The target was a DUF7673 domain-containing protein from Pseudomonadota.

Target sequence: MENQPTRHHSLPTAIQAPRVDPDRVHEMFAEMRRKEAERQAALPQIRAEGVEALKRLLKVAQGHSGQCRYIASFLLGLYNGNRFKFDLTDFRCLDYELFQDCLTVLRMDFQPQREVHCYFEDGGRIWEQLAKDWNIRDYTKRAKA

Starting minibinder sequence: GLEQLRKFYEDLEFALIMKAKRGIRAPGKAADHEVTDKGDEMPHKEDDKLVEELLEEDDALEAEAEAEIRAIIAEMFEKAAALL

Predicted starting complex, target first:
């Protein structure tokens, strides 16, 4: 008894899909271009501030306070991330000014000209001594008997 | 029109330049030193210099790619504009 002819509509049209607004896309790219140009223009200052922050952090890492180990681990992680692991939540244990210095170094190291230890004469020995002084685990070495 | 075409090629140029730069600066750069079996061995100064030279090479490659993309885009824009 129930047999009604039904009209079959064609497949759903693209009318239901959001359309890309070309003006909105262009505005997005214009903002992206402006931000990138600002970043590039700021690079000399970012690098100058980064080097000074790096010098301050190295002095702290060579100290004897409880925060010095966290800074040493941070610097070693930048130096060789395969060998040395830095726990990001250890930032919560730093004085705020030390945390700001870490961020300043990270800002510079996003687009580096040199490895962090290369800003210091004999930097490789200095960094390896940090690892020894603080007994920072090297994840690439076999356990010694 | 011409202004809309100009905007399109300007945006395309930027997108291509940024994509090329990401390809040049791929992860796994210079942070990894070769580790010897002696365990306490210091990084070699020549390895550090090689890493610094590789970073400079990346900068040069980015500049070359940017210049090439800008030249290609400028030619494409001129040809497309001539059809209007």
């Amino acid at each position: 008894m129930e047999n009604q002819p039904t009209r079959h509509h064609s497949l759903p049209t693209a009318i239901q899909a959001p359309r890309v607004d070309p003006d909105r896309v262009h505005e997005m790219f214009a903002e992206m271009r402006r931000k990138e140009a600002e970043r590039q223009a700021a690079l000399p200052q970012i690098r100058a501030e980064g080097v000074e922050a790096l010098k301050r952090l190295l002095k702290v890492a060579q100290g004897h306070s409880g925060q010095c180990r966290y800074i040493a681990s941070f610097l070693l992680g930048l130096y060789n991330g395969n060998r040395f692991k830095f726990d990001l939540t250890d930032f919560r244990c730093l004085d705020y000014e030390l945390f700001q210095d870490c961020l300043t170094v990270l800002r510079m190291d996003f687009q580096p000209q040199r490895e962090v230890h290369c800003y210091f004469e004999d930097g490789g020995r200095i960094w390896e001594q940090l690892a020894k002084d603080w007994n920072i685990r090297d994840y690439t070495k076999r356990a010694k008997a | 029109g011409l202004e809309q075409l100009r905007k399109f090629y300007e945006d395309l140029e930027f997108a291509l330049i940024m994509k090329a730069k990401r390809g040049i600066r791929a992860p796994g750069k210079a942070a990894d030193h070769e580790v010897t079996d002696k365990g306490d061995e210091m990084p070699h100064k020549e390895d550090d210099k090689l890493v610094e030279e590789l970073l400079e090479e990346d900068d040069a490659l980015e500049a070359e790619a940017e210049a090439e993309i800008r030249a290609i885009i400028a030619e494409m824009f001129e040809k497309a504009a001539a059809l209007l």

All structures and effects on binding were computed predictions rather than measurements.

Trial 1 changed the binder's lysine 7 to asparagine and aspartate 32 to arginine, both in helix 1. Lys7 had rested against target His26, and Asp32 had hydrogen-bonded to target Asn82. The pair raised predicted affinity greatly, and the variant became the reference for subsequent mutations. Asn7 added a hydrogen bond to His26, whereas Arg32 found no steady partner. The new bond was a plausible cause, although neither mutation was tested alone.

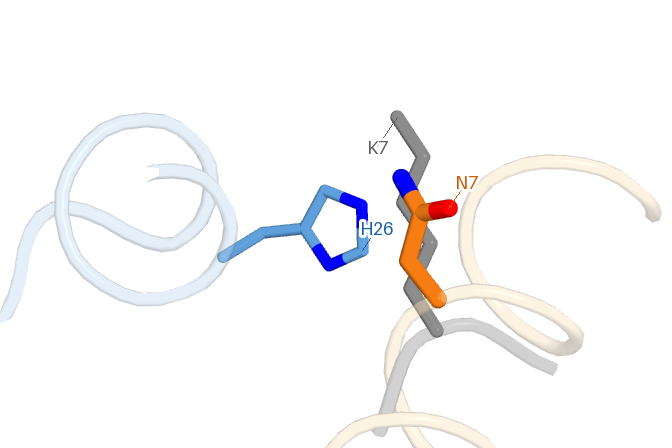
Lysine 7 to asparagine beside target His26, with the old side chain gray, the new one orange and the target residue blue. Here and below, any dashes link polar atoms that lie close in one sampled model; only those that persist from model to model count as bonds in the text.

Trial 2 changed phenylalanine 14 to glutamine in helix 1 and methionine 42 to threonine in the loop. Phe14 had lain against target Phe29, Met32, Arg33 and Glu36, and Met42 against target Gly124, Arg125 and Glu128. The variant ended up a far weaker predicted binder, with no reliable bound structure. A polar amide probably replaced the aromatic ring poorly, though losing Met42 may also have mattered.

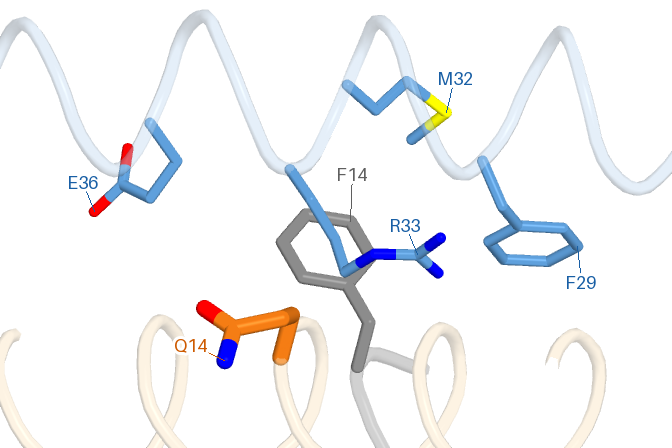
Phenylalanine 14 to glutamine, overlaid on the reference pose, with target Phe29, Met32, Arg33 and Glu36.

Trial 3 changed asparagine 7 to threonine and glutamate 10 to tryptophan. Asn7 had hydrogen-bonded to target His26, and Glu10, a helical turn away, had formed a salt bridge with target Arg33. With these mutations, the binder was expected to bind much less tightly. It could not be placed with confidence, perhaps because a bulky, uncharged ring had replaced a partner of Arg33.

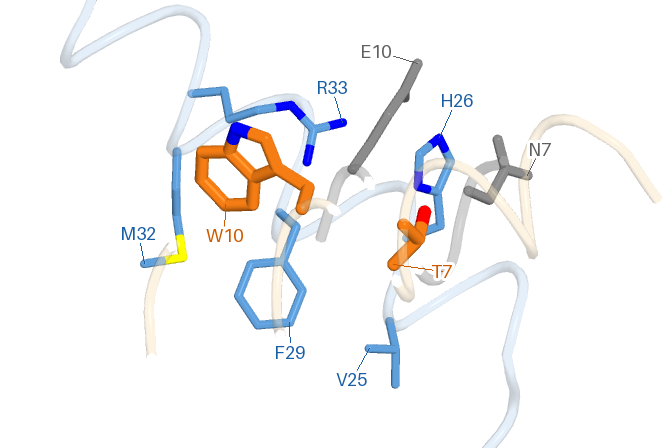
Glutamate 10 to tryptophan and asparagine 7 to threonine, overlaid on the reference pose near target His26, Phe29 and Arg33.

Trial 4 changed asparagine 7 to glutamine, opposite target His26, and glutamate 52 to tyrosine in helix 2, where Glu52 had paired with target Arg114. This probably made little difference to binding, and the reference was retained. Both new side chains touched the same partners without the polar bonds. The pose shifted, and a new salt bridge from binder Arg32 to target Glu115 may have compensated.

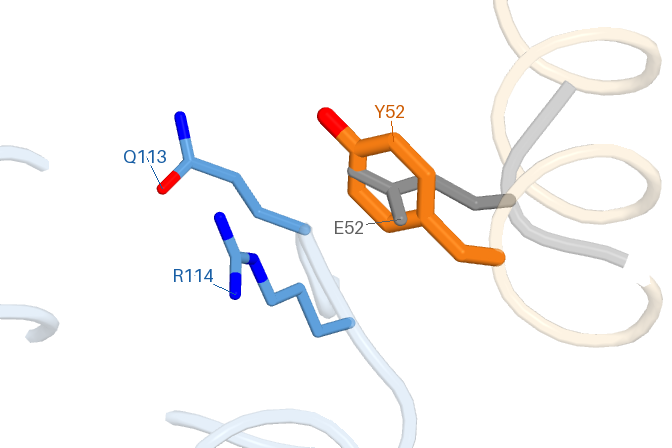
Glutamate 52 to tyrosine, with target Gln113 and Arg114.

Trial 5 changed aspartate 11 to methionine in helix 1 and valine 51 to glutamine in helix 2. On the target, Asp11 had hydrogen-bonded to His26, touched Phe29 and formed a salt bridge with Arg33, while Val51 had contacted Glu115. The mutations lowered predicted affinity sharply and left the pose uncertain. Methionine's inability to replace the carboxylate's polar bonds was a likely contributor.

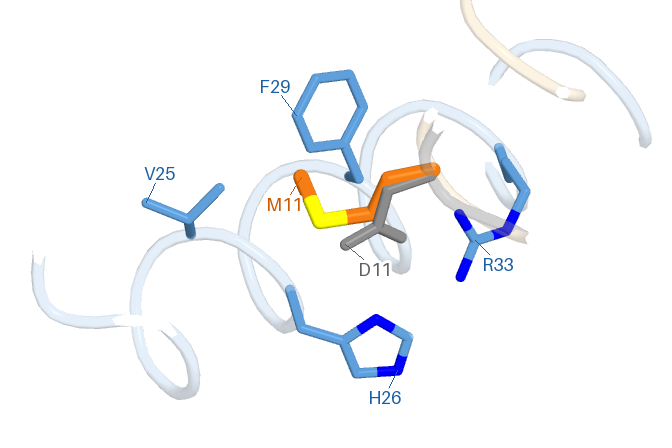
Aspartate 11 to methionine, overlaid on the reference pose, with target Val25, His26, Phe29 and Arg33.

Trial 6 changed glutamate 10 to aspartate and aspartate 40 to glutamate. Glu10 had paired with target Arg33, and Asp40, in the loop, with target Lys141, while its backbone bonded to target Arg83. The variant ended up binding much like the reference in the prediction and was not kept. Asp10 only grazed Arg33, as Glu40 did Arg83, suggesting that neither salt bridge was essential.

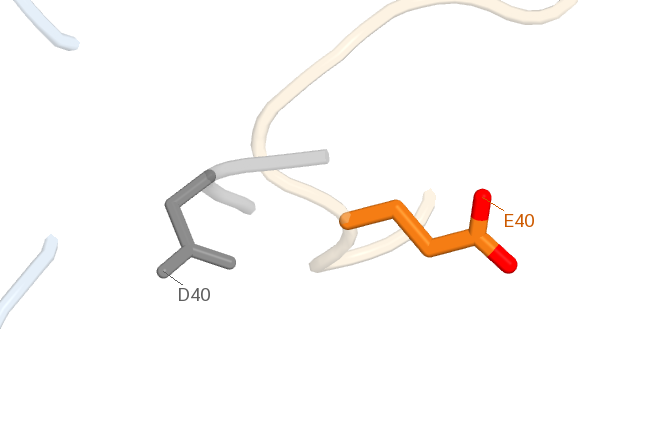
Aspartate 40 to glutamate, with the earlier binder overlaid on the new pose.

Trial 7 changed phenylalanine 14 to leucine and aspartate 40 to proline. Phe14 had spanned the target helix from Phe29 to Glu36, and Asp40 had engaged target Arg83 and Lys141. With this pair, much looser binding was expected. Leu14 no longer reached Glu36, Pro40 lost Lys141, and binder Glu10 lost its salt bridge. Leucine may have been too small, or proline may have constrained the loop unfavorably.

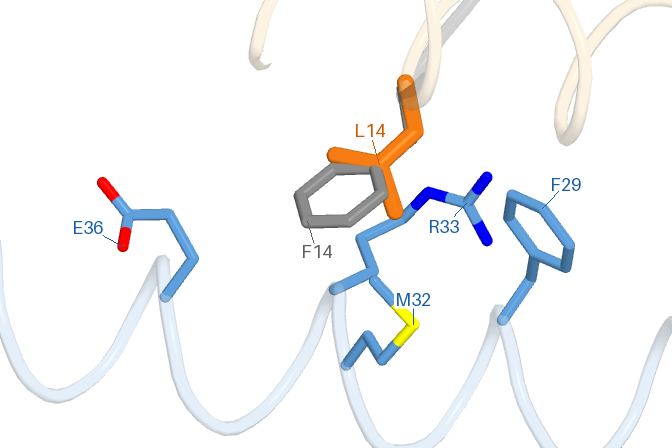
Phenylalanine 14 to leucine, with target Phe29, Met32, Arg33 and Glu36.

Trial 8 changed glutamate 10 to tyrosine and glycine 39 to tryptophan. Glu10 had paired with target Arg33, while Gly39, in the loop, had brushed target Arg83 and Thr140. The mutations probably impaired binding severely, and no dependable pose emerged. Since aspartate had been tolerated at position 10, aromatic bulk or lost charge there was a possible cause, as was the large Trp39.

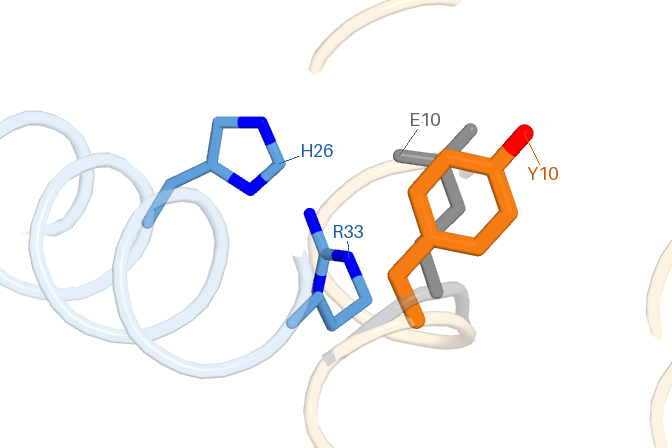
Glutamate 10 to tyrosine, overlaid on the reference pose, with target His26 and Arg33.

Trial 9 changed aspartate 59 to histidine and methionine 76 to glycine, both in helix 2. Asp59 had only skimmed target Arg47 and Gln111, and Met76 had made no lasting target contact. The pair raised predicted affinity, and this variant became the reference. His59 hydrogen-bonded to the backbone of target Pro112 and lay against Gln113. The pose shifted, pairing binder Arg32 with target Glu115 and releasing binder Met42. His59 seemed the likelier contributor, although Gly76, still without a partner, could have acted indirectly.

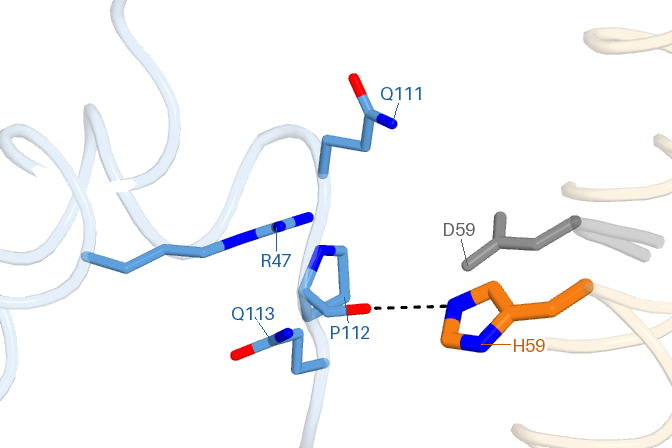
Aspartate 59 to histidine, with target Arg47, Gln111, Pro112 and Gln113.

Trial 10 changed histidine 33 to asparagine in helix 1 and leucine 55 to threonine in helix 2. His33 had contacted target Asn80, and Leu55 had covered target Pro112, Gln113 and Arg114. The result was a far weaker predicted binder. Both replacements made only marginal contact, suggesting that the smaller polar side chains could not fill the space against these target loops.

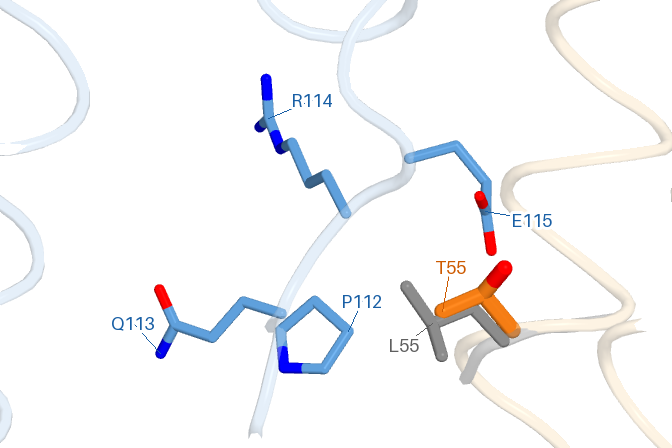
Leucine 55 to threonine, with target Pro112, Gln113, Arg114 and Glu115.

Trial 11 changed aspartate 11 to threonine and glutamate 52 to glutamine. Asp11 had bonded to target His26 and Arg33, and Glu52 to target Arg114. With both mutations, the binder was expected to bind far less tightly. Thr11 retained only target Phe29, and Gln52 bonded to the backbone of target Gln113. Because the Glu52 salt bridge had been dispensable in trial 4, position 11 was the likelier cause.

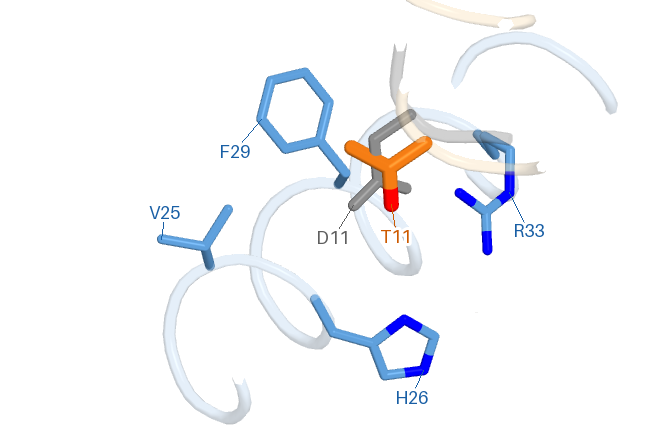
Aspartate 11 to threonine, with target Val25, His26, Phe29 and Arg33.

Trial 12 changed asparagine 7 to tyrosine and histidine 59 to phenylalanine. The old residues had hydrogen-bonded to target His26 and Pro112, respectively. The pair probably impaired binding greatly. No trustworthy pose was obtained, but phenylalanine could not have supplied histidine's side-chain hydrogen bond, and tyrosine may have been too large beside His26.

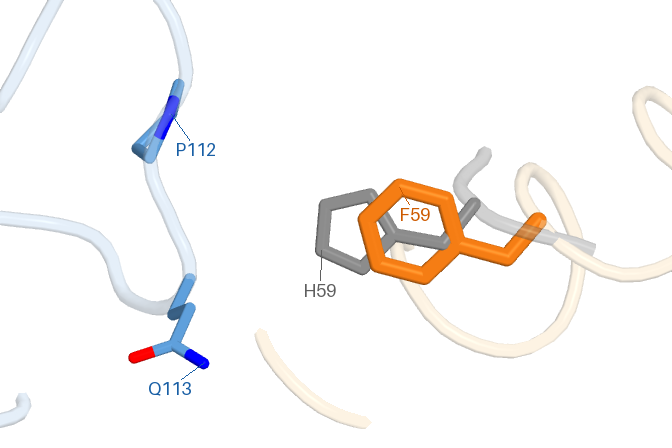
Histidine 59 to phenylalanine, overlaid on the reference pose, with target Pro112 and Gln113.

Trial 13 changed glycine 39 to alanine and leucine 55 to tyrosine. Gly39 had lightly touched target Arg83 and Glu128, and Leu55 had covered target Pro112 to Arg114. These mutations lowered predicted affinity. Ala39 met Glu128 and Tyr55 added a hydrogen bond to target Glu115, but binder His59 lost its hold on Pro112 and Gln113. The larger ring may have gained contact at its neighbor's expense.

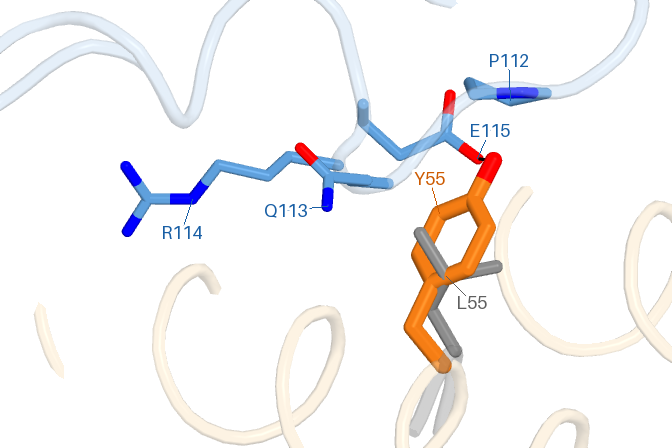
Leucine 55 to tyrosine, with target Pro112, Gln113, Arg114 and Glu115.

Trial 14 changed aspartate 11 to glutamate and histidine 44 to glutamate. Asp11 had linked target His26 and Arg33, while His44, in helix 2, had rested on target Gly124, Arg125 and Glu128. The binder ended up much weaker in the prediction. Glu11 kept the His26 bond but lost the salt bridge, Glu44 disengaged, and binder Asn7 and Arg32 lost their polar bonds. The longer acid may have fitted poorly at position 11, and Glu128 may have repelled Glu44.

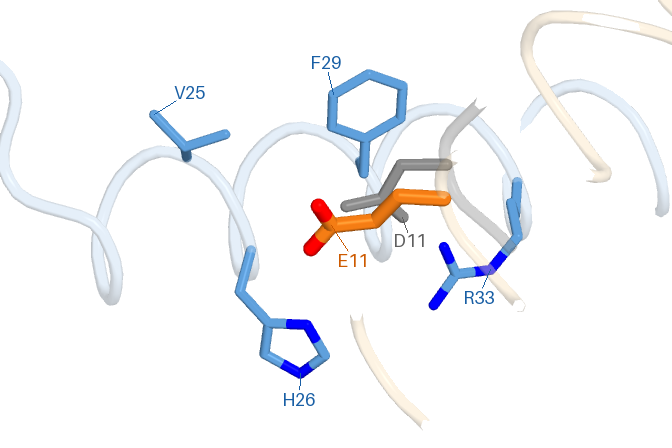
Aspartate 11 to glutamate, with target Val25, His26, Phe29 and Arg33.

Trial 15 changed glycine 39 to proline and histidine 44 to phenylalanine. Gly39 had grazed target Arg83 and Glu128, and His44 had contacted target Gly124, Arg125 and Glu128. With these mutations, the binder was expected to bind about as tightly, and the reference stood. Pro39 made fuller contact with both partners. Phe44 reproduced the histidine's contacts, suggesting that either ring suited that surface.

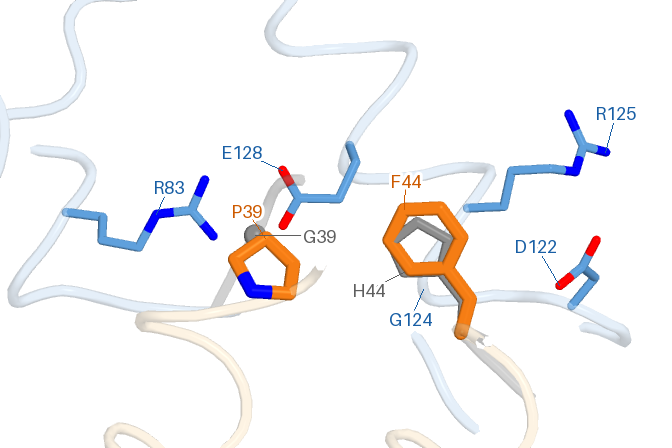
Histidine 44 to phenylalanine and glycine 39 to proline, with target Arg83, Gly124, Arg125 and Glu128.

Trial 16 changed histidine 44 to glutamine and glutamate 52 to tyrosine. His44 had lain on the target helix around Arg125, and Glu52 had engaged target Arg114 and Cys118. The pair probably made no appreciable difference to binding and was not adopted. Gln44 had no stable contact, and Tyr52 leaned on Arg114 without a salt bridge, implying that neither original side chain was critical.

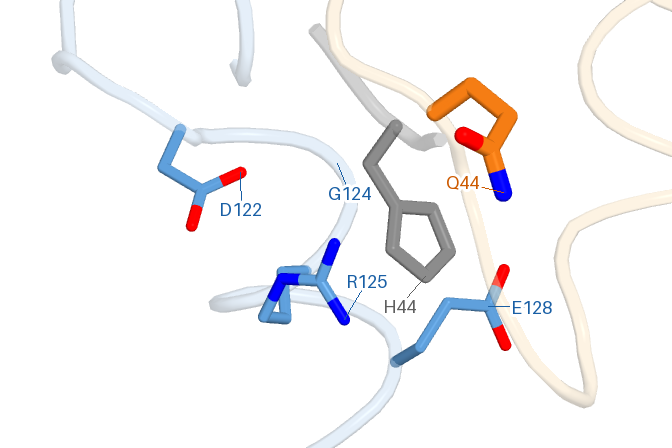
Histidine 44 to glutamine, with target Asp122, Gly124, Arg125 and Glu128.

Trial 17 changed arginine 32 to tyrosine and threonine 36 to leucine, late in helix 1. Arg32 had paired with target Glu115, while Thr36 had touched target Tyr79 and hydrogen-bonded to Asn80 and, through its backbone, Arg83. The mutations reduced predicted affinity. In a shifted pose, both replacements scarcely reached Glu115, and binder His33 and Asp37 lost contacts with Asn80. Disruption of this polar network was the likely reason.

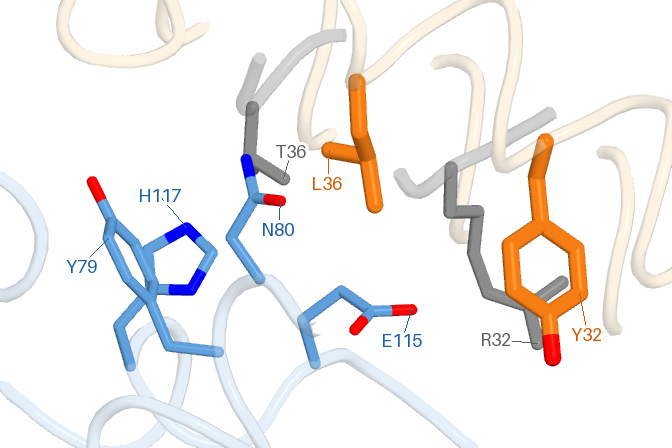
Threonine 36 to leucine and arginine 32 to tyrosine, with target Tyr79, Asn80, Glu115 and His117.

Trial 18 changed aspartate 11 to serine and phenylalanine 14 to isoleucine. Together, the old residues had covered the target helix from His26 to Glu36. The variant ended up a far weaker predicted binder, with no well-defined placement. Serine lacked the charge and isoleucine the broad ring, and either loss could have contributed.

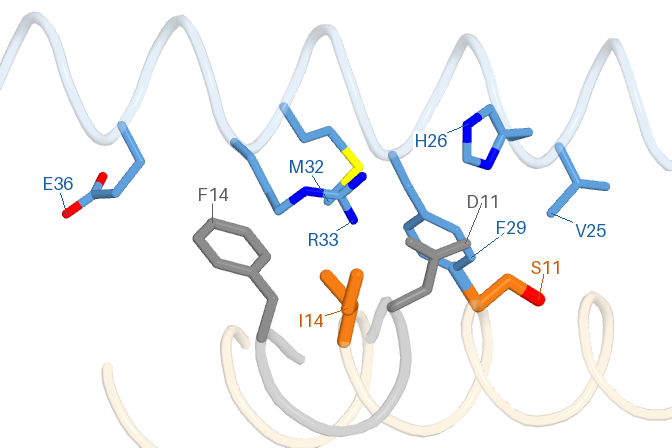
Phenylalanine 14 to isoleucine and aspartate 11 to serine, overlaid on the reference pose near target His26, Phe29, Met32 and Arg33.

Trial 19 changed glycine 39 to arginine and lysine 45 to arginine. Gly39 had brushed target Arg83 and Glu128, and Lys45, in helix 2, had contacted target Asp122. With both arginines, the binder was expected to bind about as tightly, so the reference remained. Arg39 bonded to target Tyr79 and formed a salt bridge with Glu128, while Arg45 formed one with target Glu121. The added contacts did not explain the unchanged outcome.

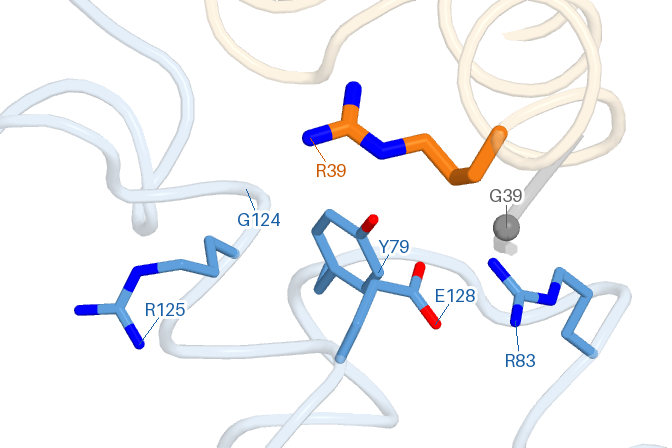
Glycine 39 to arginine, with target Tyr79, Arg83, Gly124, Arg125 and Glu128.

The best design overall came from trial 9 and was predicted to bind far more strongly than the start. It carried lysine 7 to asparagine, aspartate 32 to arginine, aspartate 59 to histidine and methionine 76 to glycine.

Final sequence: GLEQLRNFYEDLEFALIMKAKRGIRAPGKAARHEVTDKGDEMPHKEDDKLVEELLEEDHALEAEAEAEIRAIIAEGFEKAAALL

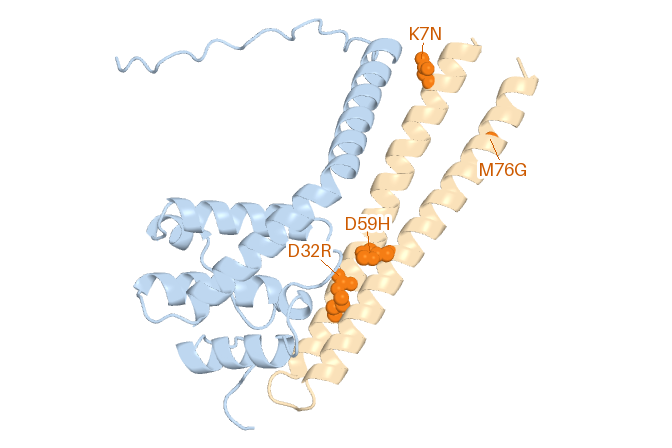
The final complex, with the target pale blue, the binder pale orange and the side chains that differ from the start as orange spheres.

Although mutations were always paired, the predictions consistently favored a short acid at binder position 11, bridging target His26 and Arg33, and phenylalanine at 14, spanning target Phe29 to Glu36. They also favored a compact hydrogen-bonding residue, Asn7, beside target His26. Against the target loops, they favored binder Arg32 opposite Glu115, polar His33 and Thr36 around Asn80, a medium-sized hydrophobic Leu55 over Pro112 to Arg114, and a hydrogen-bond donor, His59, at the Pro112 backbone. Binder positions 39, 40, 44, 45 and 52 accepted some substitutions without benefit. The predictions disfavored variants that replaced Asp11 or Phe14, placed aromatic rings at 7 or 10, put an acid at 44 beside target Glu128, or added contacts at 55 while losing those of His59.